# A nanobody against RQC P-site tRNA stabilizing factor

The starting design is a nanobody that sits on its target, RQC P-site tRNA stabilizing factor, mainly through its CDR2 and CDR3 loops. All structures and binding outcomes here come from computer prediction, not measurement.

Target sequence: MRLDKFMKVARLSKRRTVAKEALEAGRVLRAGHTLKPGYQVKSGDELEIHYARRIVTVRVLAVPERPGVRTDPATLYEVIAERAEDDLPPL

Starting nanobody: QVQLQESGGGLVQAGGSLRLSCAASGSISSVISMGWYRQAPGKQREFVAISELLATEYAGSVKGRFTISRDNAKNTVYLQMNSLEPEDTAVYYCNVWLLRPEYWGQGTQVTVSA

This is the structural model for those sequences.
């Protein structure tokens, strides 16, 4: 499954077009490398997602072949790290 | 639990402007996405605007007229609606998403008279 579609199906993004734009802007990384919208997601992938003022790292648990067949998005990934990328002032 | 407080709706003449606000409070430590949807009488709820992943998206029918903005320090999202048309008449719903779960406001009425 394409990463932009997976992000929508897993509710890592509310809109597929937003996911695609974010991927094209380099907001999603795997092992330090930016991913493209067409990246084929695999179980066990660890994705670092740079949200607005937050960085969330998820591990992919499952990649559905038919999204929308009573797939609970919560079963598709687990959150393994979260960090606020807020503009905390330097000390 | 997250509470949403919507404001800024009302009656306006065509060509006028309104600014909607939606403030999120409560257990809000992880707000990821904030956006706006609307529902006209007899129609399905439709997407208006979203702020997520340092990106914004607008429905085609409002692009260029509406502007979404967000104050992350206050967990508040705004919708500046310019050049309003009678077809923009609807109940506008704030949507806030914390990855899991998702929250909806109670809605605020926007009525645009000819």
């Amino acid at each position: 499954m394409r990463l932009d579609k997976f992000m929508k199906v897993a509710r890592l993004s509310k809109r597929r077009t937003v996911a695609k734009e974010a991927l094209e802007a380099g907001r999603v990384l795997r092992a330090g490398h930016t991913l493209k919208p067409g990246y084929q997601v695999k179980s066990g992938d660890e994705l670092e997602i740079h949200y607005a003022r937050r960085i969330v790292t998820v591990r992919v648990l499952a990649v559905p072949e038919r999204p929308g067949v009573r797939t609970d998005p919560a079963t598709l990934y687990e959150v393994i790290a979260e960090r606020a990328e807020d503009d905390l002032p330097p000390l | 639990q997250v509470q949403l407080q919507e404001s800024g709706g009302g009656l306006v003449q065509a060509g006028g402007s309104l600014r909607l606000s939606c403030a999120a409070s409560g257990s809000i430590s992880s707000v990821i996405s904030m956006g706006w949807y609307r529902q006209a009488p007899g129609k399905q709820r439709e997407f208006v605007a979203i702020s997520e992943l340092l990106a914004t998206e607008y429905a085609g029918s409002v692009k260029g007229r509406f502007t979404i903005s967000r104050d992350n320090a206050k967990n508040t999202v705004y919708l500046q609606m310019n050049s309003l048309e009678p077809e923009d008449t609807a109940v506008y719903y704030c949507n806030v998403w914390l990855l899991r779960p998702e929250y909806w406001g109670q809605g605020t009425q926007v009525t645009v008279s000819a």

Numbering runs sequentially along each chain, not by an antibody scheme. The nanobody's Glu52, Glu57 and Glu102 face a basic target stretch from Arg11 to Arg15, while its Leu53 lies against target Val18, Ala22 and Tyr51. Each candidate adds mutations to the parent, the best design so far.

## The basic stretch and its neighbours

Q: What does E57L+L99R do? Glu57 forms a salt bridge with target Arg15 and a hydrogen bond with Thr17; Leu99 touches target Leu12 and Tyr77.

A: Computed binding goes down sharply, and no reliable pose emerges. Losing a charge pair and putting a charge against hydrophobic residues could both hurt.

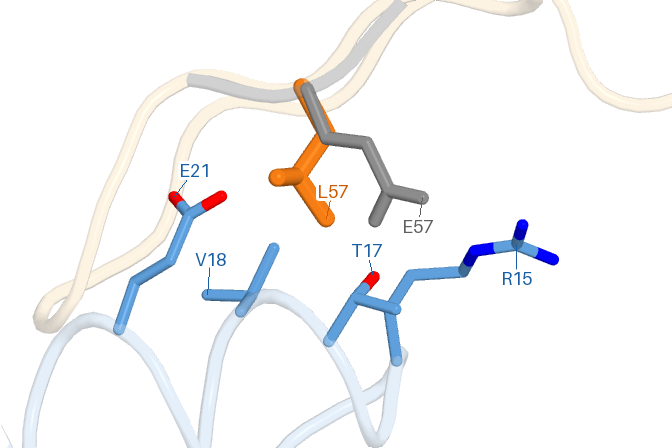
E57L overlaid on the parent's pose near target Arg15 and Thr17, with the old side chain gray, the new orange and target residues blue. The close-ups each come from a single predicted structure, whose polar contacts are dashed; some don't hold up in repeat predictions, and the text doesn't count them.

Q: How about S30Y+W97F? Ser30 grazes target Arg54 and Glu82, and Trp97 lies along target Arg11 through Lys14.

A: The pair is predicted to be neutral, so the parent stays. Tyr30 meets target Arg53 and Arg54, but Phe97 and Leu99 lose target Leu12, among other losses. These changes may cancel.

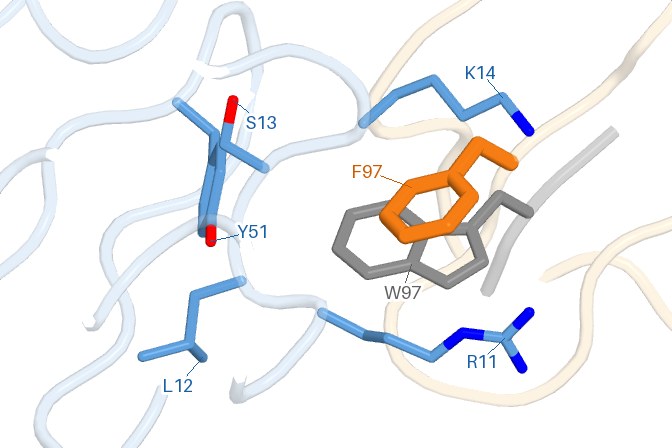
W97F beside target Arg11 through Lys14.

Q: What follows from E52W+R100W? Glu52 hydrogen-bonds to target Ser13 and the Lys14 backbone; Arg100 touches target Ala74 and hydrogen-bonds to Tyr77.

A: This is predicted to be highly damaging, with no dependable placement. Tryptophan probably cannot replace the hydrogen bonds that glutamate accepts.

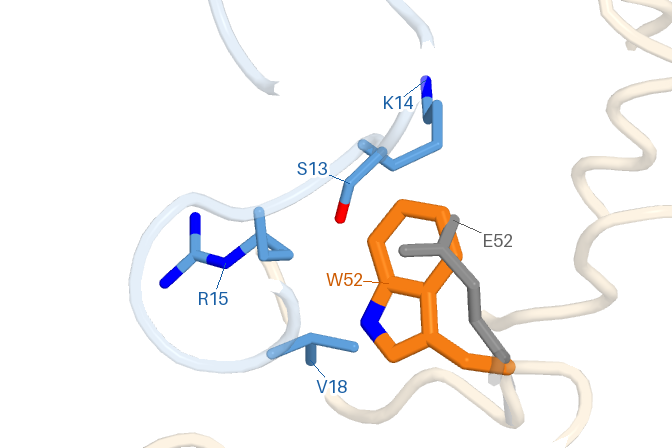
E52W overlaid on the parent's pose near target Ser13 and Lys14.

## The surface around target Ala22 and Tyr51

Q: What happens with L53F+A55I? Leu53 rests on target Val18, Ala22 and Tyr51, while Ala55 hardly reaches target Val18 and Glu21.

A: Computed binding goes up greatly, and this becomes the parent. Phe53 contacts target Met7, Ala22, Arg27, Ile49, His50 and Tyr51, with a backbone hydrogen bond to Arg27. Ile55 covers target Val18, Glu21 and Ala22. Both probably bury more nonpolar surface, though their contributions cannot be separated.

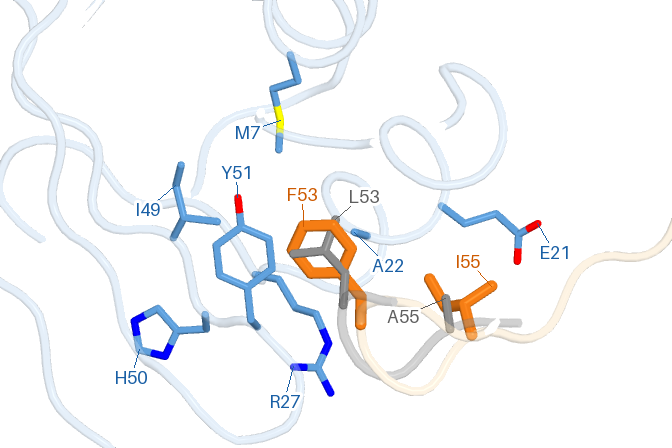
L53F+A55I among target Met7, Glu21, Ala22, Ile49 and Tyr51.

Q: How does I32A+L99F fare? Ile32 leans on target Tyr51, and Leu99 on target Leu12.

A: It is far inferior by the score. Phe99 adds target Tyr51, Val56, Tyr77 and Val79, but Ala32 nearly loses Tyr51, and Glu57 stops packing against target Arg15. The new contacts apparently do not compensate.

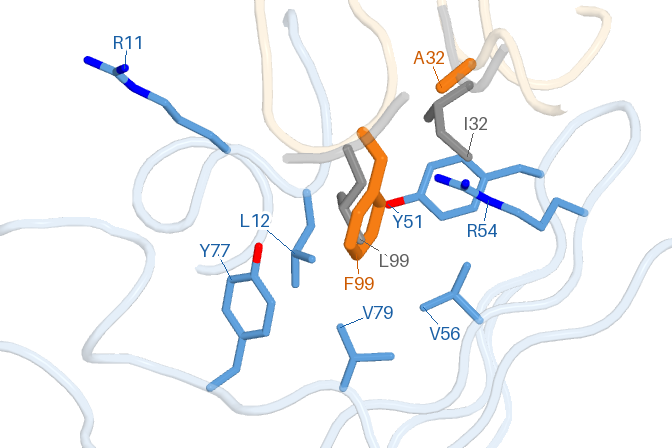
I32A+L99F near target Leu12, Tyr51 and Tyr77.

Q: And E52Y+L54Y? Glu52 holds target Ser13 and the Lys14 backbone; Leu54 touches target Ala52.

A: These mutations are predicted to diminish binding greatly. Tyr52 meets target Val18 and Tyr51 without the old hydrogen bonds, and Tyr54 only brushes target Arg27. Phe53 loses target Met7 and Ala22, suggesting that bulky neighbours unseat it.

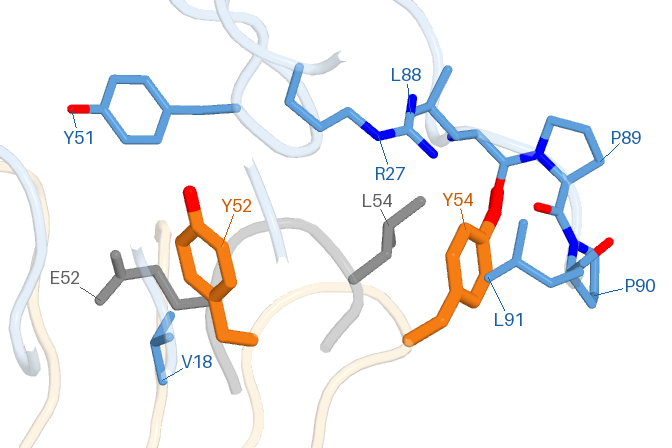
E52Y+L54Y near target Val18, Arg27 and Tyr51.

Q: What about S29T+F53W? Ser29 has no steady contact in this parent; Phe53 sits among target Met7, Ala22, Ile49, His50 and Tyr51.

A: Computed binding goes down. Thr29 grazes target Arg54. Trp53 keeps most contacts and adds target Val18, but loses His50 and the Arg27 hydrogen bond, so the larger ring may fit less well.

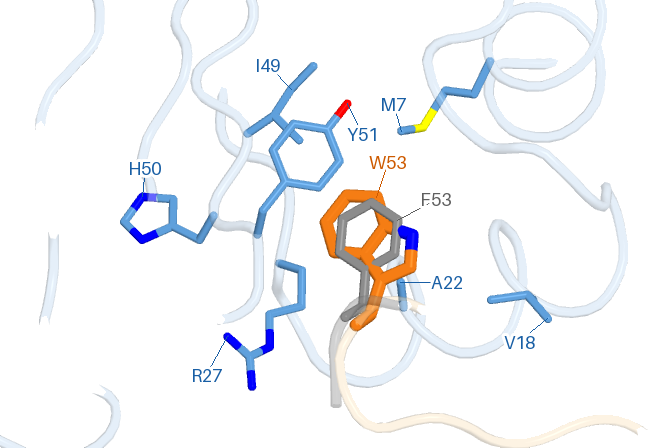
F53W among target Met7, Val18, Ala22 and Tyr51.

Q: What does I50V+F53R bring? Ile50 lies against target Lys14 and Arg15, and Phe53 fills the pocket by target Met7 and Ile49.

A: The candidate is predicted to be strongly deleterious, and its pose is uncertain. Arginine likely suits this largely nonpolar pocket poorly, and the shorter valine may also cost packing.

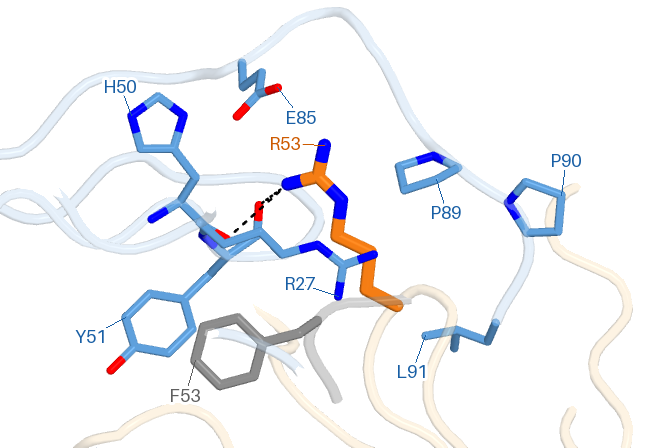
F53R near target Arg27, His50 and Tyr51.

## The Val18 helix and nearby loops

Q: How does E57D+W97Q compare? Glu57 engages target Arg15, Thr17 and Val18; Trp97 covers target Arg11, Ser13 and Lys14.

A: It is superior by the score and becomes the parent. Asp57 keeps the salt bridge to target Arg15 and the hydrogen bond to Thr17. Gln97 touches target Lys14, and Leu99 trades target Leu12 for Tyr51. Smaller polar side chains may suit this charged stretch, though the contacts do not clearly explain the gain.

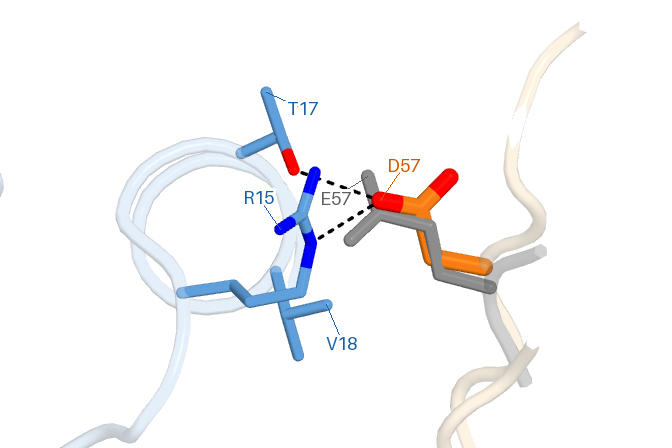
E57D beside target Arg15, Thr17 and Val18.

Q: What comes of S30N+I55L? Ser30 skims target Arg54 and Glu82, and Ile55 rests on target Val18, Glu21 and Ala22.

A: The pair is predicted to diminish binding. Asn30 contacts target Arg54, and Leu55 keeps the same partners, leaving the cause unclear.

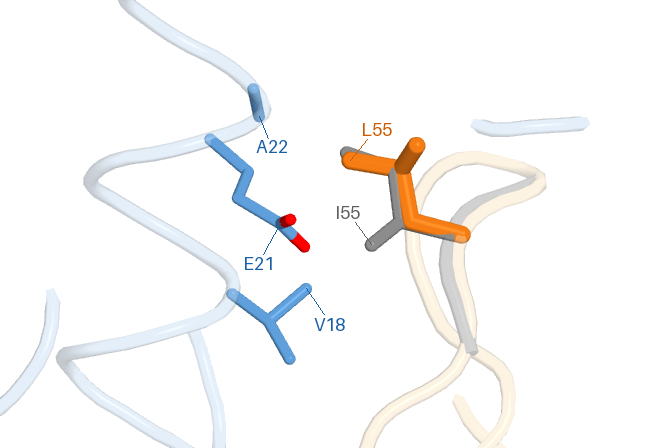
I55L against target Val18, Glu21 and Ala22.

Q: What about E52M+F53I? Glu52 hydrogen-bonds to target Ser13 and Lys14, while Phe53 occupies the pocket beside target Tyr51.

A: Computed binding goes down steeply, with no trustworthy pose. Methionine lacks the carboxylate, and isoleucine probably fills the pocket less fully than a ring.

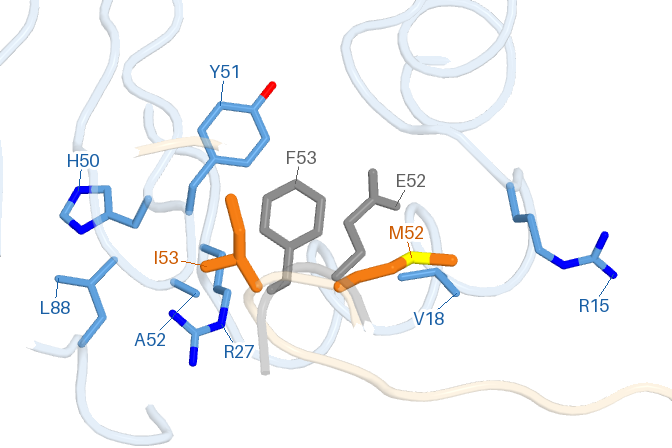
E52M+F53I overlaid on the parent's pose near target Arg15, Val18 and Tyr51.

Q: What does L54G+R100P do? Leu54 touches target Ala52, and Arg100 touches target Ala74.

A: This is predicted to be beneficial and becomes the parent. Gly54 makes little contact, and Pro100 keeps target Ala74. Glu52 gains a hydrogen bond to the target's Arg15 backbone and Ile55 reaches target Leu91, although Phe53 stops packing against target Arg27. Glycine may let CDR2 settle, while proline may stiffen CDR3.

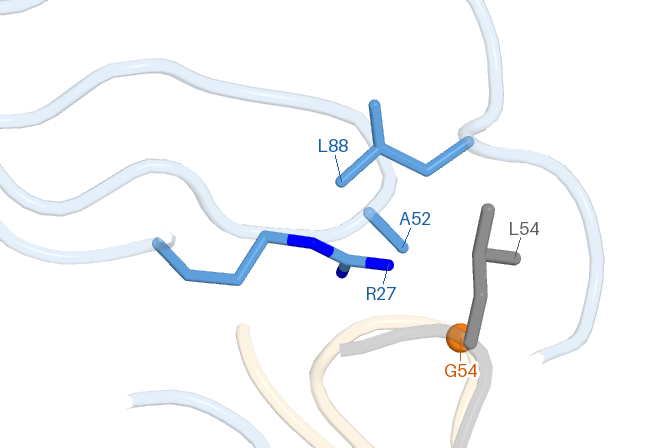
L54G near target Arg27, Ala52 and Leu88.

Q: How does E52I+N95K fare? Glu52 hydrogen-bonds to target Ser13, Lys14 and Arg15, and Asn95 to target Lys14.

A: It is predicted to be severely damaging, and no convincing pose appears. Isoleucine's side chain cannot hydrogen-bond, and Lys95 may repel target Lys14.

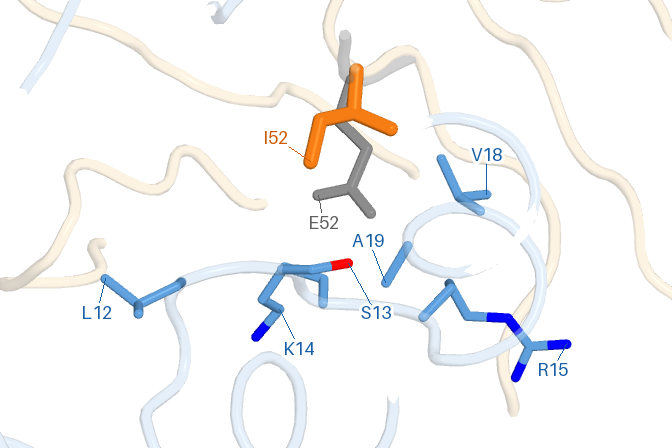
E52I overlaid on the parent's pose near target Ser13, Lys14 and Arg15.

Q: And S30N+I55F? Ser30 brushes target Arg54 and Glu82; Ile55 contacts target Val18, Glu21, Ala22 and Leu91.

A: By the score, this candidate is far inferior. The pose shifts, leaving Asn30 just touching target Glu21 and Phe55 grazing target Leu12. The ring may be too bulky for the helix face.

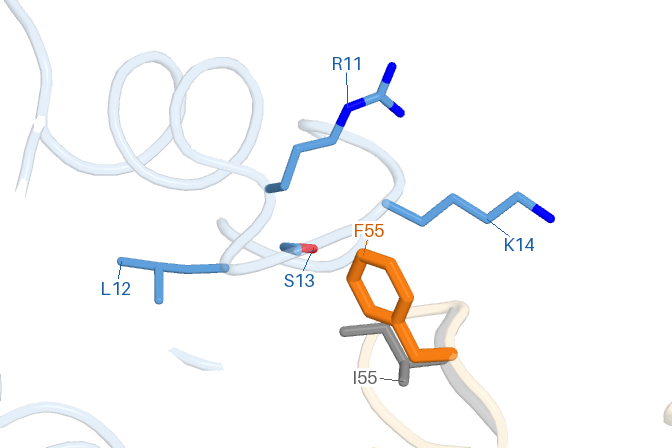
I55F near target Arg11 through Lys14, with the parent overlaid on the new pose.

Q: What happens with I55H+Q97T? Ile55 covers that same helix face and target Leu91; Gln97 meets target Arg11 and Lys14.

A: Computed binding goes down markedly. His55 retains only target Val18 and Glu21, Thr97 scarcely reaches target Lys14, and Glu52 loses its bond to target Arg15. Poorer packing at either site could be responsible.

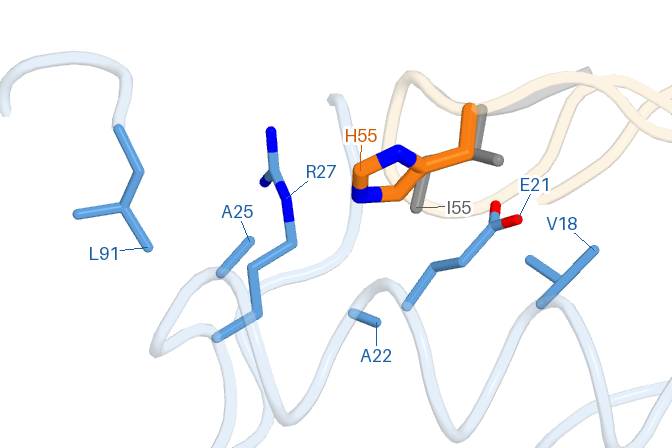
I55H near target Val18, Glu21, Ala22 and Leu91.

Q: What does S33A+E52D do? Ser33 lightly touches target Lys14, and Glu52 hydrogen-bonds along target Ser13 through Arg15.

A: The pair is predicted to be highly deleterious, with no reliable pose. Aspartate keeps the charge but may be too short for those bonds; S33A could also contribute.

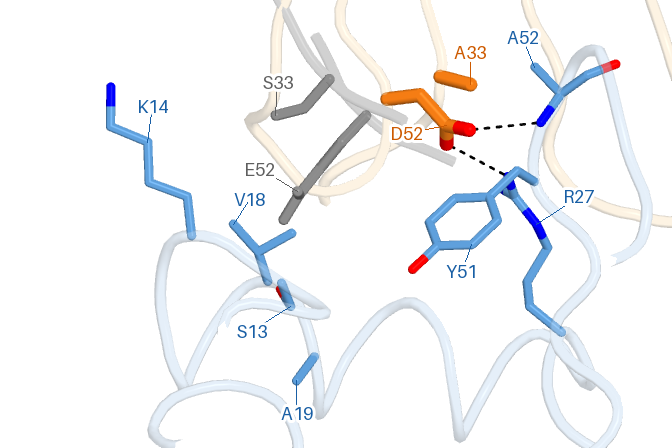
S33A+E52D near target Ser13, Lys14 and Val18.

## What this target wants

The best design carries L53F+L54G+A55I+E57D+W97Q+R100P. It is far superior to the start by the score, with a confidently predicted interface.

Final nanobody: QVQLQESGGGLVQAGGSLRLSCAASGSISSVISMGWYRQAPGKQREFVAISEFGITDYAGSVKGRFTISRDNAKNTVYLQMNSLEPEDTAVYYCNVQLLPPEYWGQGTQVTVSA

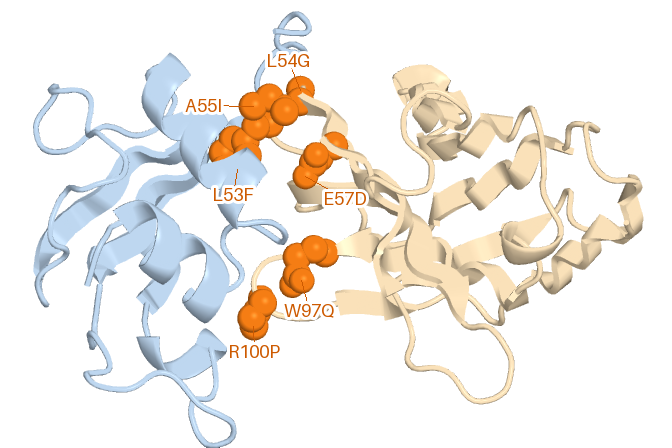
The final complex, with the target pale blue, the nanobody pale orange and mutated side chains as orange spheres.

The predictions favor acidic and polar side chains along the target's basic stretch. The nanobody's Glu52 bonds to target Ser13 and the adjoining backbone, Asp57 pairs with target Arg15, and Glu102 with target Arg11 and Lys14. Its Asn95 and Gln97 also meet that lysine. Every candidate replacing Glu52, even with aspartate, is far inferior by the score, suggesting that reach matters alongside charge.

Next to these, the predictions favor closely fitted hydrophobic residues: Phe53 in the pocket by target Met7, Ile49 and Tyr51, and Ile55 on the helix at target Val18 and Ala22. Binder positions 54, 97 and 100 do not seem to need their original bulk.

They disfavor charge or a different size at binder position 53, rings at 55, and a positive charge facing target Lys14. Because the mutations come in pairs, each of these single-position preferences remains an inference.